Scientist: The target is a bacterial HMA domain-containing protein: MADQKVTLKVENMSCGHCSGMVQRTLEGIDGLKDISVDLEGKKAVFSADPSLAQTAADAVTDAGYPASVA

The starting binder is a nanobody, numbered sequentially along its chain: QVQLVESGGGSVQAGGSLRLSCAASGKDLFLLAMGWFRQAPGKEREGVAALNVLSGKTYYADSVKGRFTVSLDNAKNTVYLQMNSLKPEDTALYYCAATVKYRRDILDVSNYDYWGQGTQVTVSA

Where do they meet?

Colleague: On the target's helices, around M21, R24, T25 and G28 and from Q54 to A63, and on adjoining loop residues such as D30. Every structure and outcome here is a computed prediction, not a laboratory measurement.

Scientist: Take a mutant with L to T at position 54, S to T at 55 and Y to N at 102. Does it or the parent sequence bind more tightly?

Colleague: The parent, by a wide predicted margin. In its CDR2, L54 rests against target M21 and A63, and S55 hydrogen-bonds to the target's D62 backbone. In CDR3, Y102 lies across target T55, A59 and D62. The mutant cannot be placed reliably, and no single swap can be blamed.

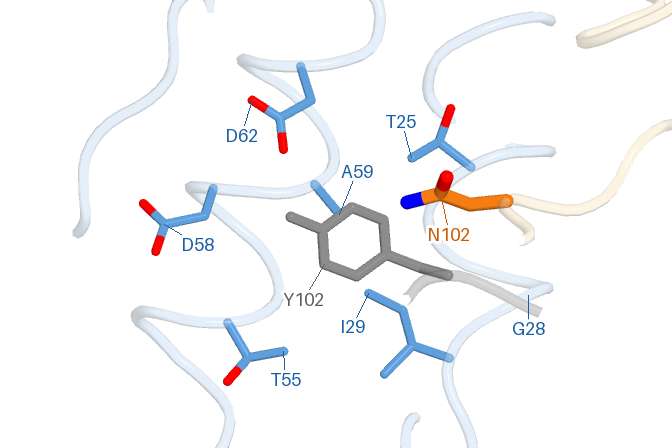
Y to N at position 102, with the old side chain gray, the new one orange, and target residues including T55, A59 and D62 blue. The close-ups each come from a single predicted structure, whose polar contacts are dashed; the description keeps to bonds found in a majority of the models.

Scientist: Is L to P at position 29 beneficial for binding?

Colleague: No, it is predicted to be inconsequential. Neither residue keeps contact with the target from this CDR1 position, so the parent stays.

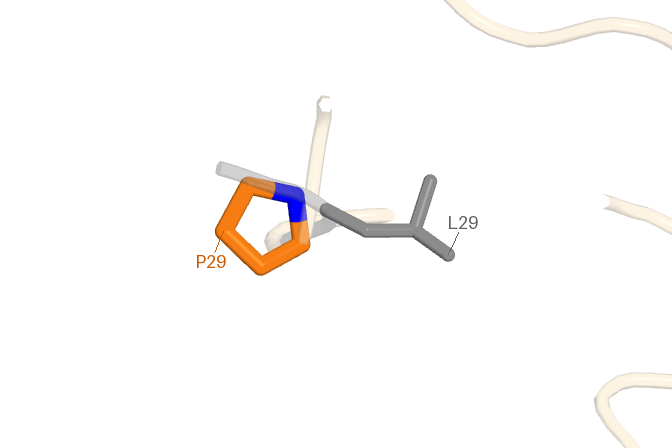
L to P at position 29, with no target residue near enough to draw.

Scientist: How would you categorise L to A at position 29?

Colleague: As affinity-neutral in the prediction. Alanine makes no lasting contact either, and leucine stays.

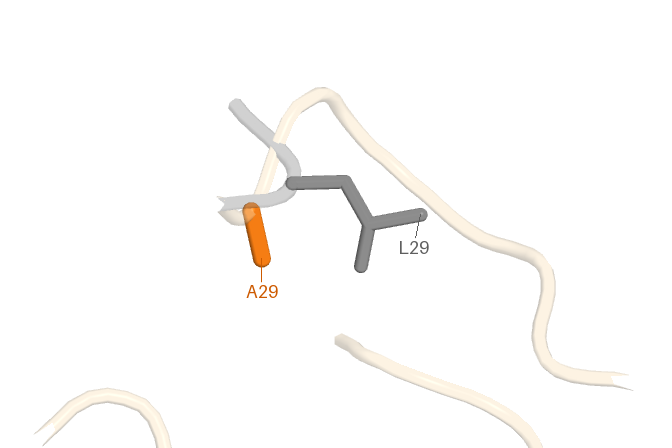
L to A at position 29, with no target residue within drawing range.

Scientist: Compare the parent with a mutant carrying F to G at position 30, V to A at 100 and R to N at 104.

Colleague: The parent is expected to bind more tightly. Its F30 leans on target R24, V100 grazes target G28, and R104 hydrogen-bonds to target T55 and forms a salt bridge with D58. The mutant has no dependable pose. Shorter side chains may forfeit those contacts, but their effects can't be separated.

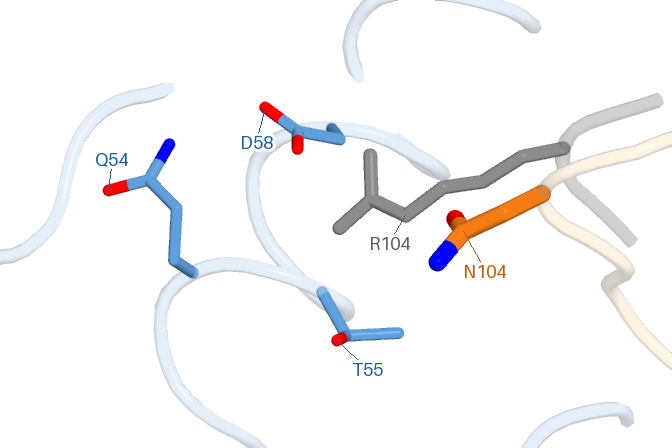
R to N at position 104, beside target Q54, T55 and D58.

Scientist: Does L to V at position 54 help?

Colleague: Yes, it is predicted to be beneficial, and it enters the parent sequence. Both residues touch target M21 and A63, so the contacts alone don't explain the gain. The shorter, beta-branched valine may fit this hydrophobic patch more comfortably.

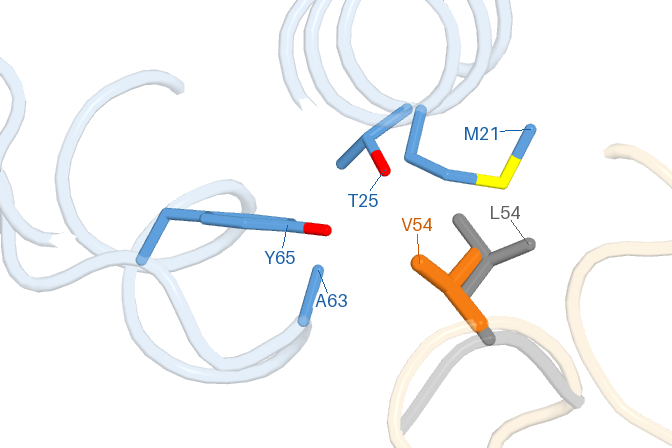
L to V at position 54, beside target M21, T25, A63 and Y65.

Scientist: Does Y to I at position 102 enhance affinity, reduce it or neither?

Colleague: It sharply reduces predicted affinity. Besides its packing, tyrosine hydrogen-bonds to target D62, and its backbone bonds to that of target G28. Isoleucine offers neither ring nor hydroxyl, which may be why the mutant finds no convincing placement.

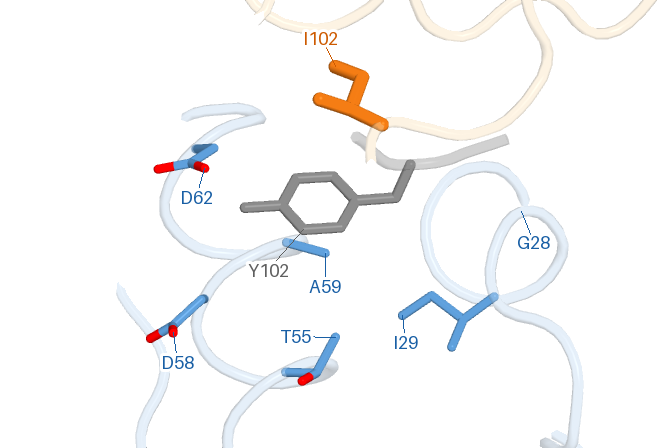
Y to I at position 102, laid onto the earlier design's pose, near target G28, T55, A59 and D62.

Scientist: With S to P at position 55, which binds more tightly, mutant or parent?

Colleague: The parent, by far, in the prediction. Serine bonds to the target's D62 backbone and nestles against A63, while the mutant's position is uncertain. Proline cannot donate a hydrogen bond and may also distort the loop.

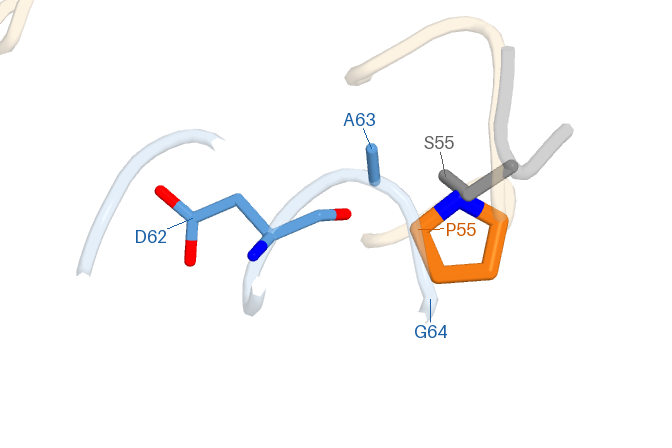
S to P at position 55, beside target D62, A63 and G64.

Scientist: Is Y to H at position 102 beneficial?

Colleague: No, it is predicted to be severely detrimental, leaving no trustworthy pose. Histidine is aromatic but smaller and more polar, so it probably cannot both cover target T55 and A59 and bond to D62.

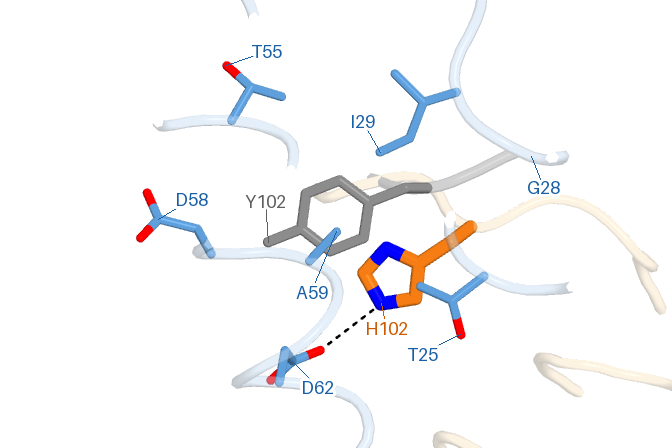
Y to H at position 102, near target G28, T55, A59 and D62.

Scientist: How would you class K to Y at position 101?

Colleague: As affinity-neutral, by prediction, so lysine stays. Tyrosine loses the salt bridge to target D30 but still lies against that residue, suggesting the charge pair is dispensable.

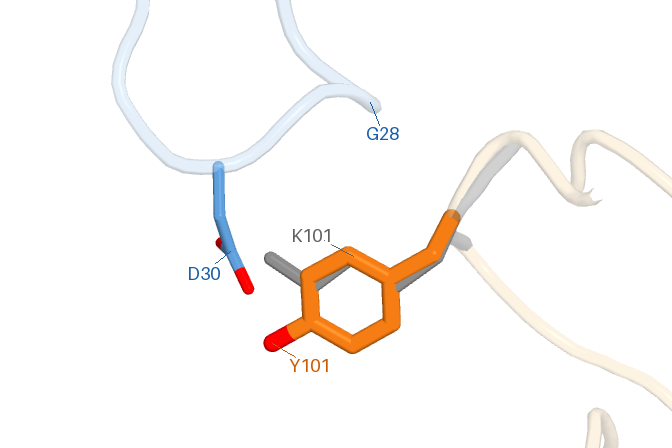
K to Y at position 101, beside target G28 and D30.

Scientist: Combine A to S at position 33, R to Y at 103 and S to N at 110. How does that compare with the parent?

Colleague: The mutant is predicted to bind more tightly, and all three swaps carry forward. None of these positions holds a target contact before or after, so the gain is unexplained and belongs to the set.

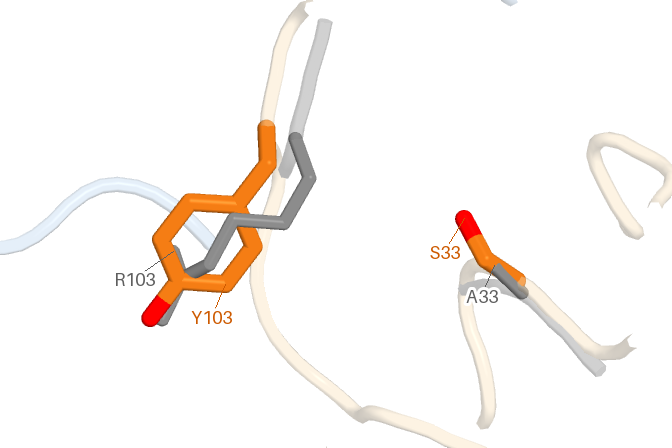
A to S at position 33 and R to Y at 103, with no target residue close enough to show.

Scientist: Does V to L at position 54 benefit binding?

Colleague: No, it is modelled as detrimental. Leucine again meets target M21 and A63, just as valine does. The preference for valine holds in this new background, perhaps through shape.

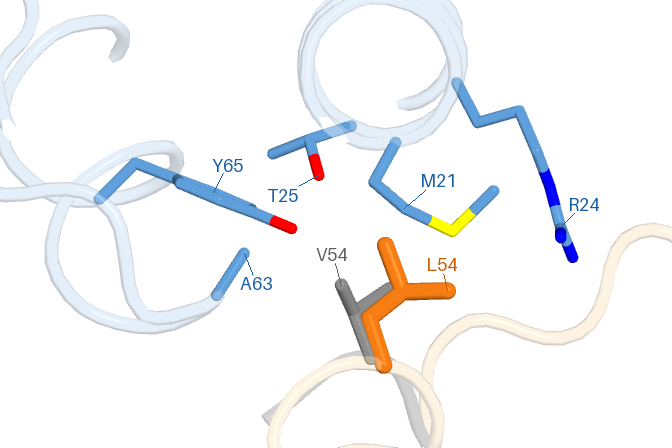
V to L at position 54, near target M21, T25, A63 and Y65.

Scientist: Which category fits S to W at position 55?

Colleague: Strongly affinity-reducing, as computed, with no clear binding arrangement. Tryptophan is probably too bulky to sit where serine approaches the target's D62 backbone and A63.

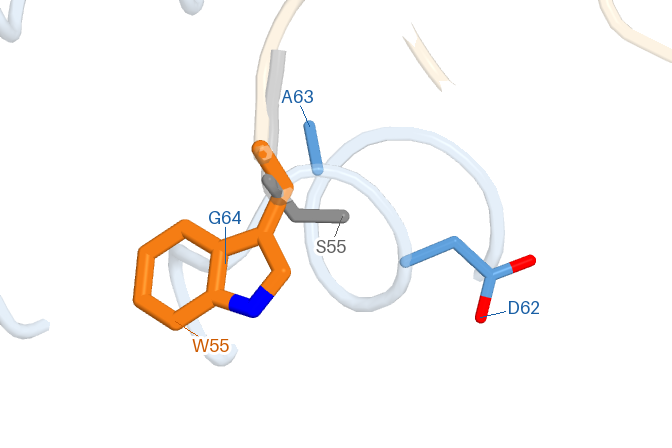
S to W at position 55, beside target D62, A63 and G64.

Scientist: With R to K at position 104, is mutant or parent tighter?

Colleague: Neither; they look equivalent in the prediction, and arginine stays. Lysine gives up the contacts with target T55 and D58 but forms a salt bridge with D62. A flexible positive side chain can apparently use either aspartate.

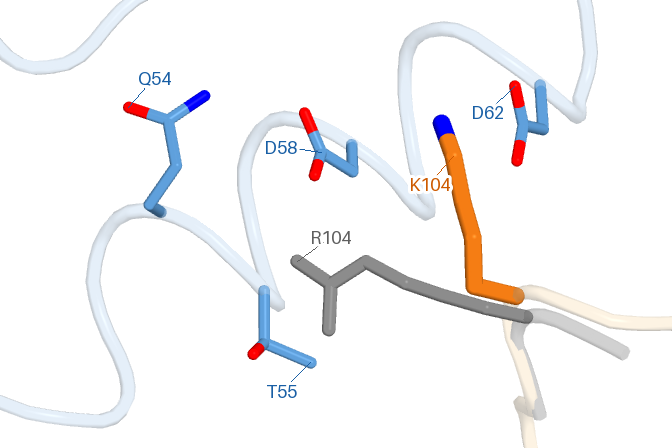
R to K at position 104, beside target Q54, T55, D58 and D62.

Scientist: Is L to A at position 29 beneficial in the present parent sequence?

Colleague: Yes, predicted binding improves, and alanine is kept. Neither residue engages the target consistently, so contacts give no explanation. This swap is neutral in the starting sequence, so its effect may depend on the changes adopted since.

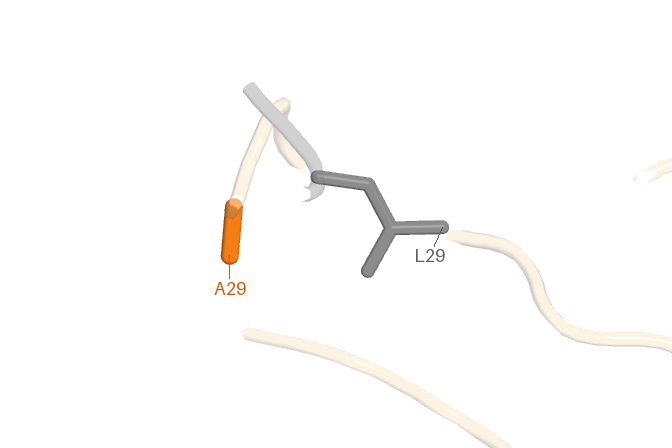
L to A at position 29, with no target residue near enough to appear.

Scientist: How would you categorise S to N at position 55?

Colleague: As greatly reducing predicted affinity, with the pose unresolved. Asparagine can donate hydrogen bonds, so polarity alone seems insufficient. Bonding to the target's D62 backbone probably takes serine's size and geometry.

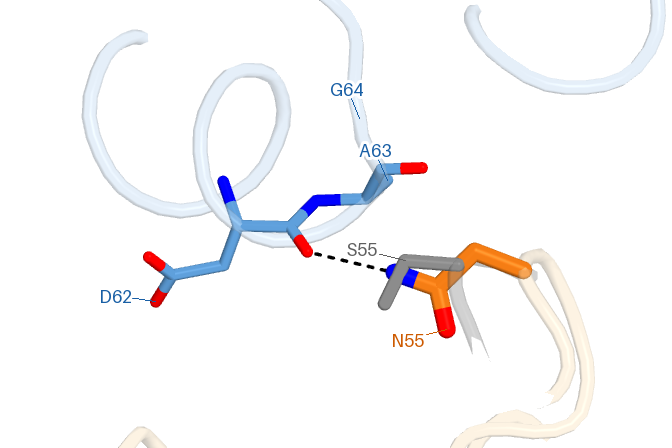
S to N at position 55, beside target D62, A63 and G64.

Scientist: Take F to Q at position 30, S to Y at 55 and R to T at 104. Which binds more tightly, this mutant or the parent?

Colleague: The parent is predicted to be far tighter. Its F30 now touches target M21 as well as R24, S55 bonds to target D62, and R104 pairs with target D58. The mutant has no reliable placement. Losing serine could be enough, given the other swaps there, but this mutant doesn't isolate it.

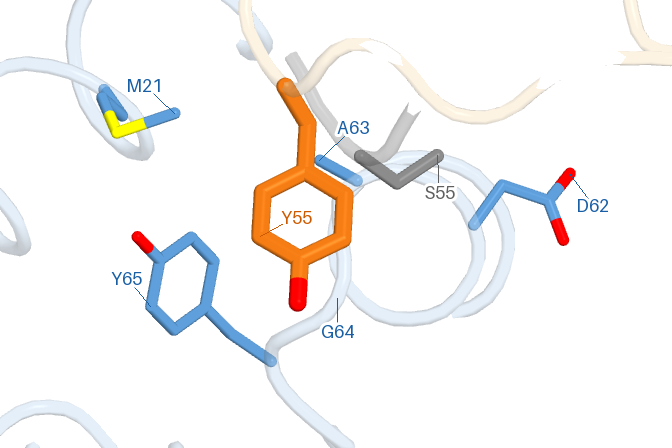
S to Y at position 55, near target M21, D62, A63, G64 and Y65.

Scientist: Which design is best overall?

Colleague: The one carrying A29, S33, V54, Y103 and N110: QVQLVESGGGSVQAGGSLRLSCAASGKDAFLLSMGWFRQAPGKEREGVAALNVVSGKTYYADSVKGRFTVSLDNAKNTVYLQMNSLKPEDTALYYCAATVKYYRDILDVNNYDYWGQGTQVTVSA

It is predicted to bind far better than the start, with moderate confidence in its interface.

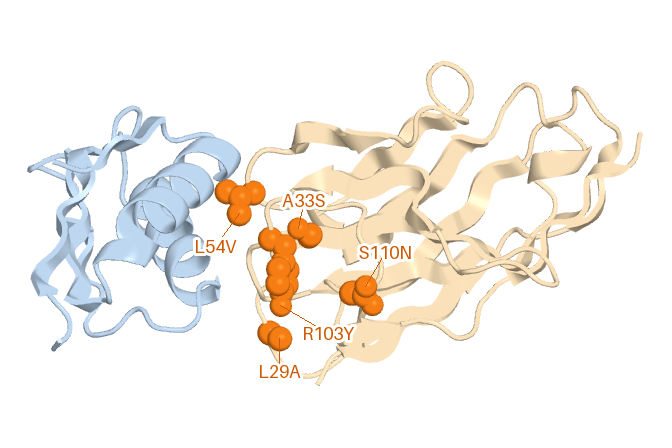
The whole final complex, target pale blue and binder pale orange, with side chains that differ from the start as orange spheres.

Scientist: So what does this target want from a binder?

Colleague: The predictions favor a small hydrogen-bond donor, serine, at binder position 55 against the target's D62 backbone, and tyrosine at 102, spanning target T55 and A59 and bonding to D62. Every replacement tried at either position fares far worse, so those swaps are the main ones to avoid.

They also favor compact, hydrophobic valine over leucine at 54, against target M21 and A63. Either arginine or lysine suits 104 near the target's aspartates, while 101 tolerates losing its charge. Binder F30 covers target M21 and R24, L32 touches target T25, and N52 bonds to the target's D62 backbone, though none is tested alone. Positions without direct contacts can also improve predicted binding, but their value may depend on the rest of the sequence.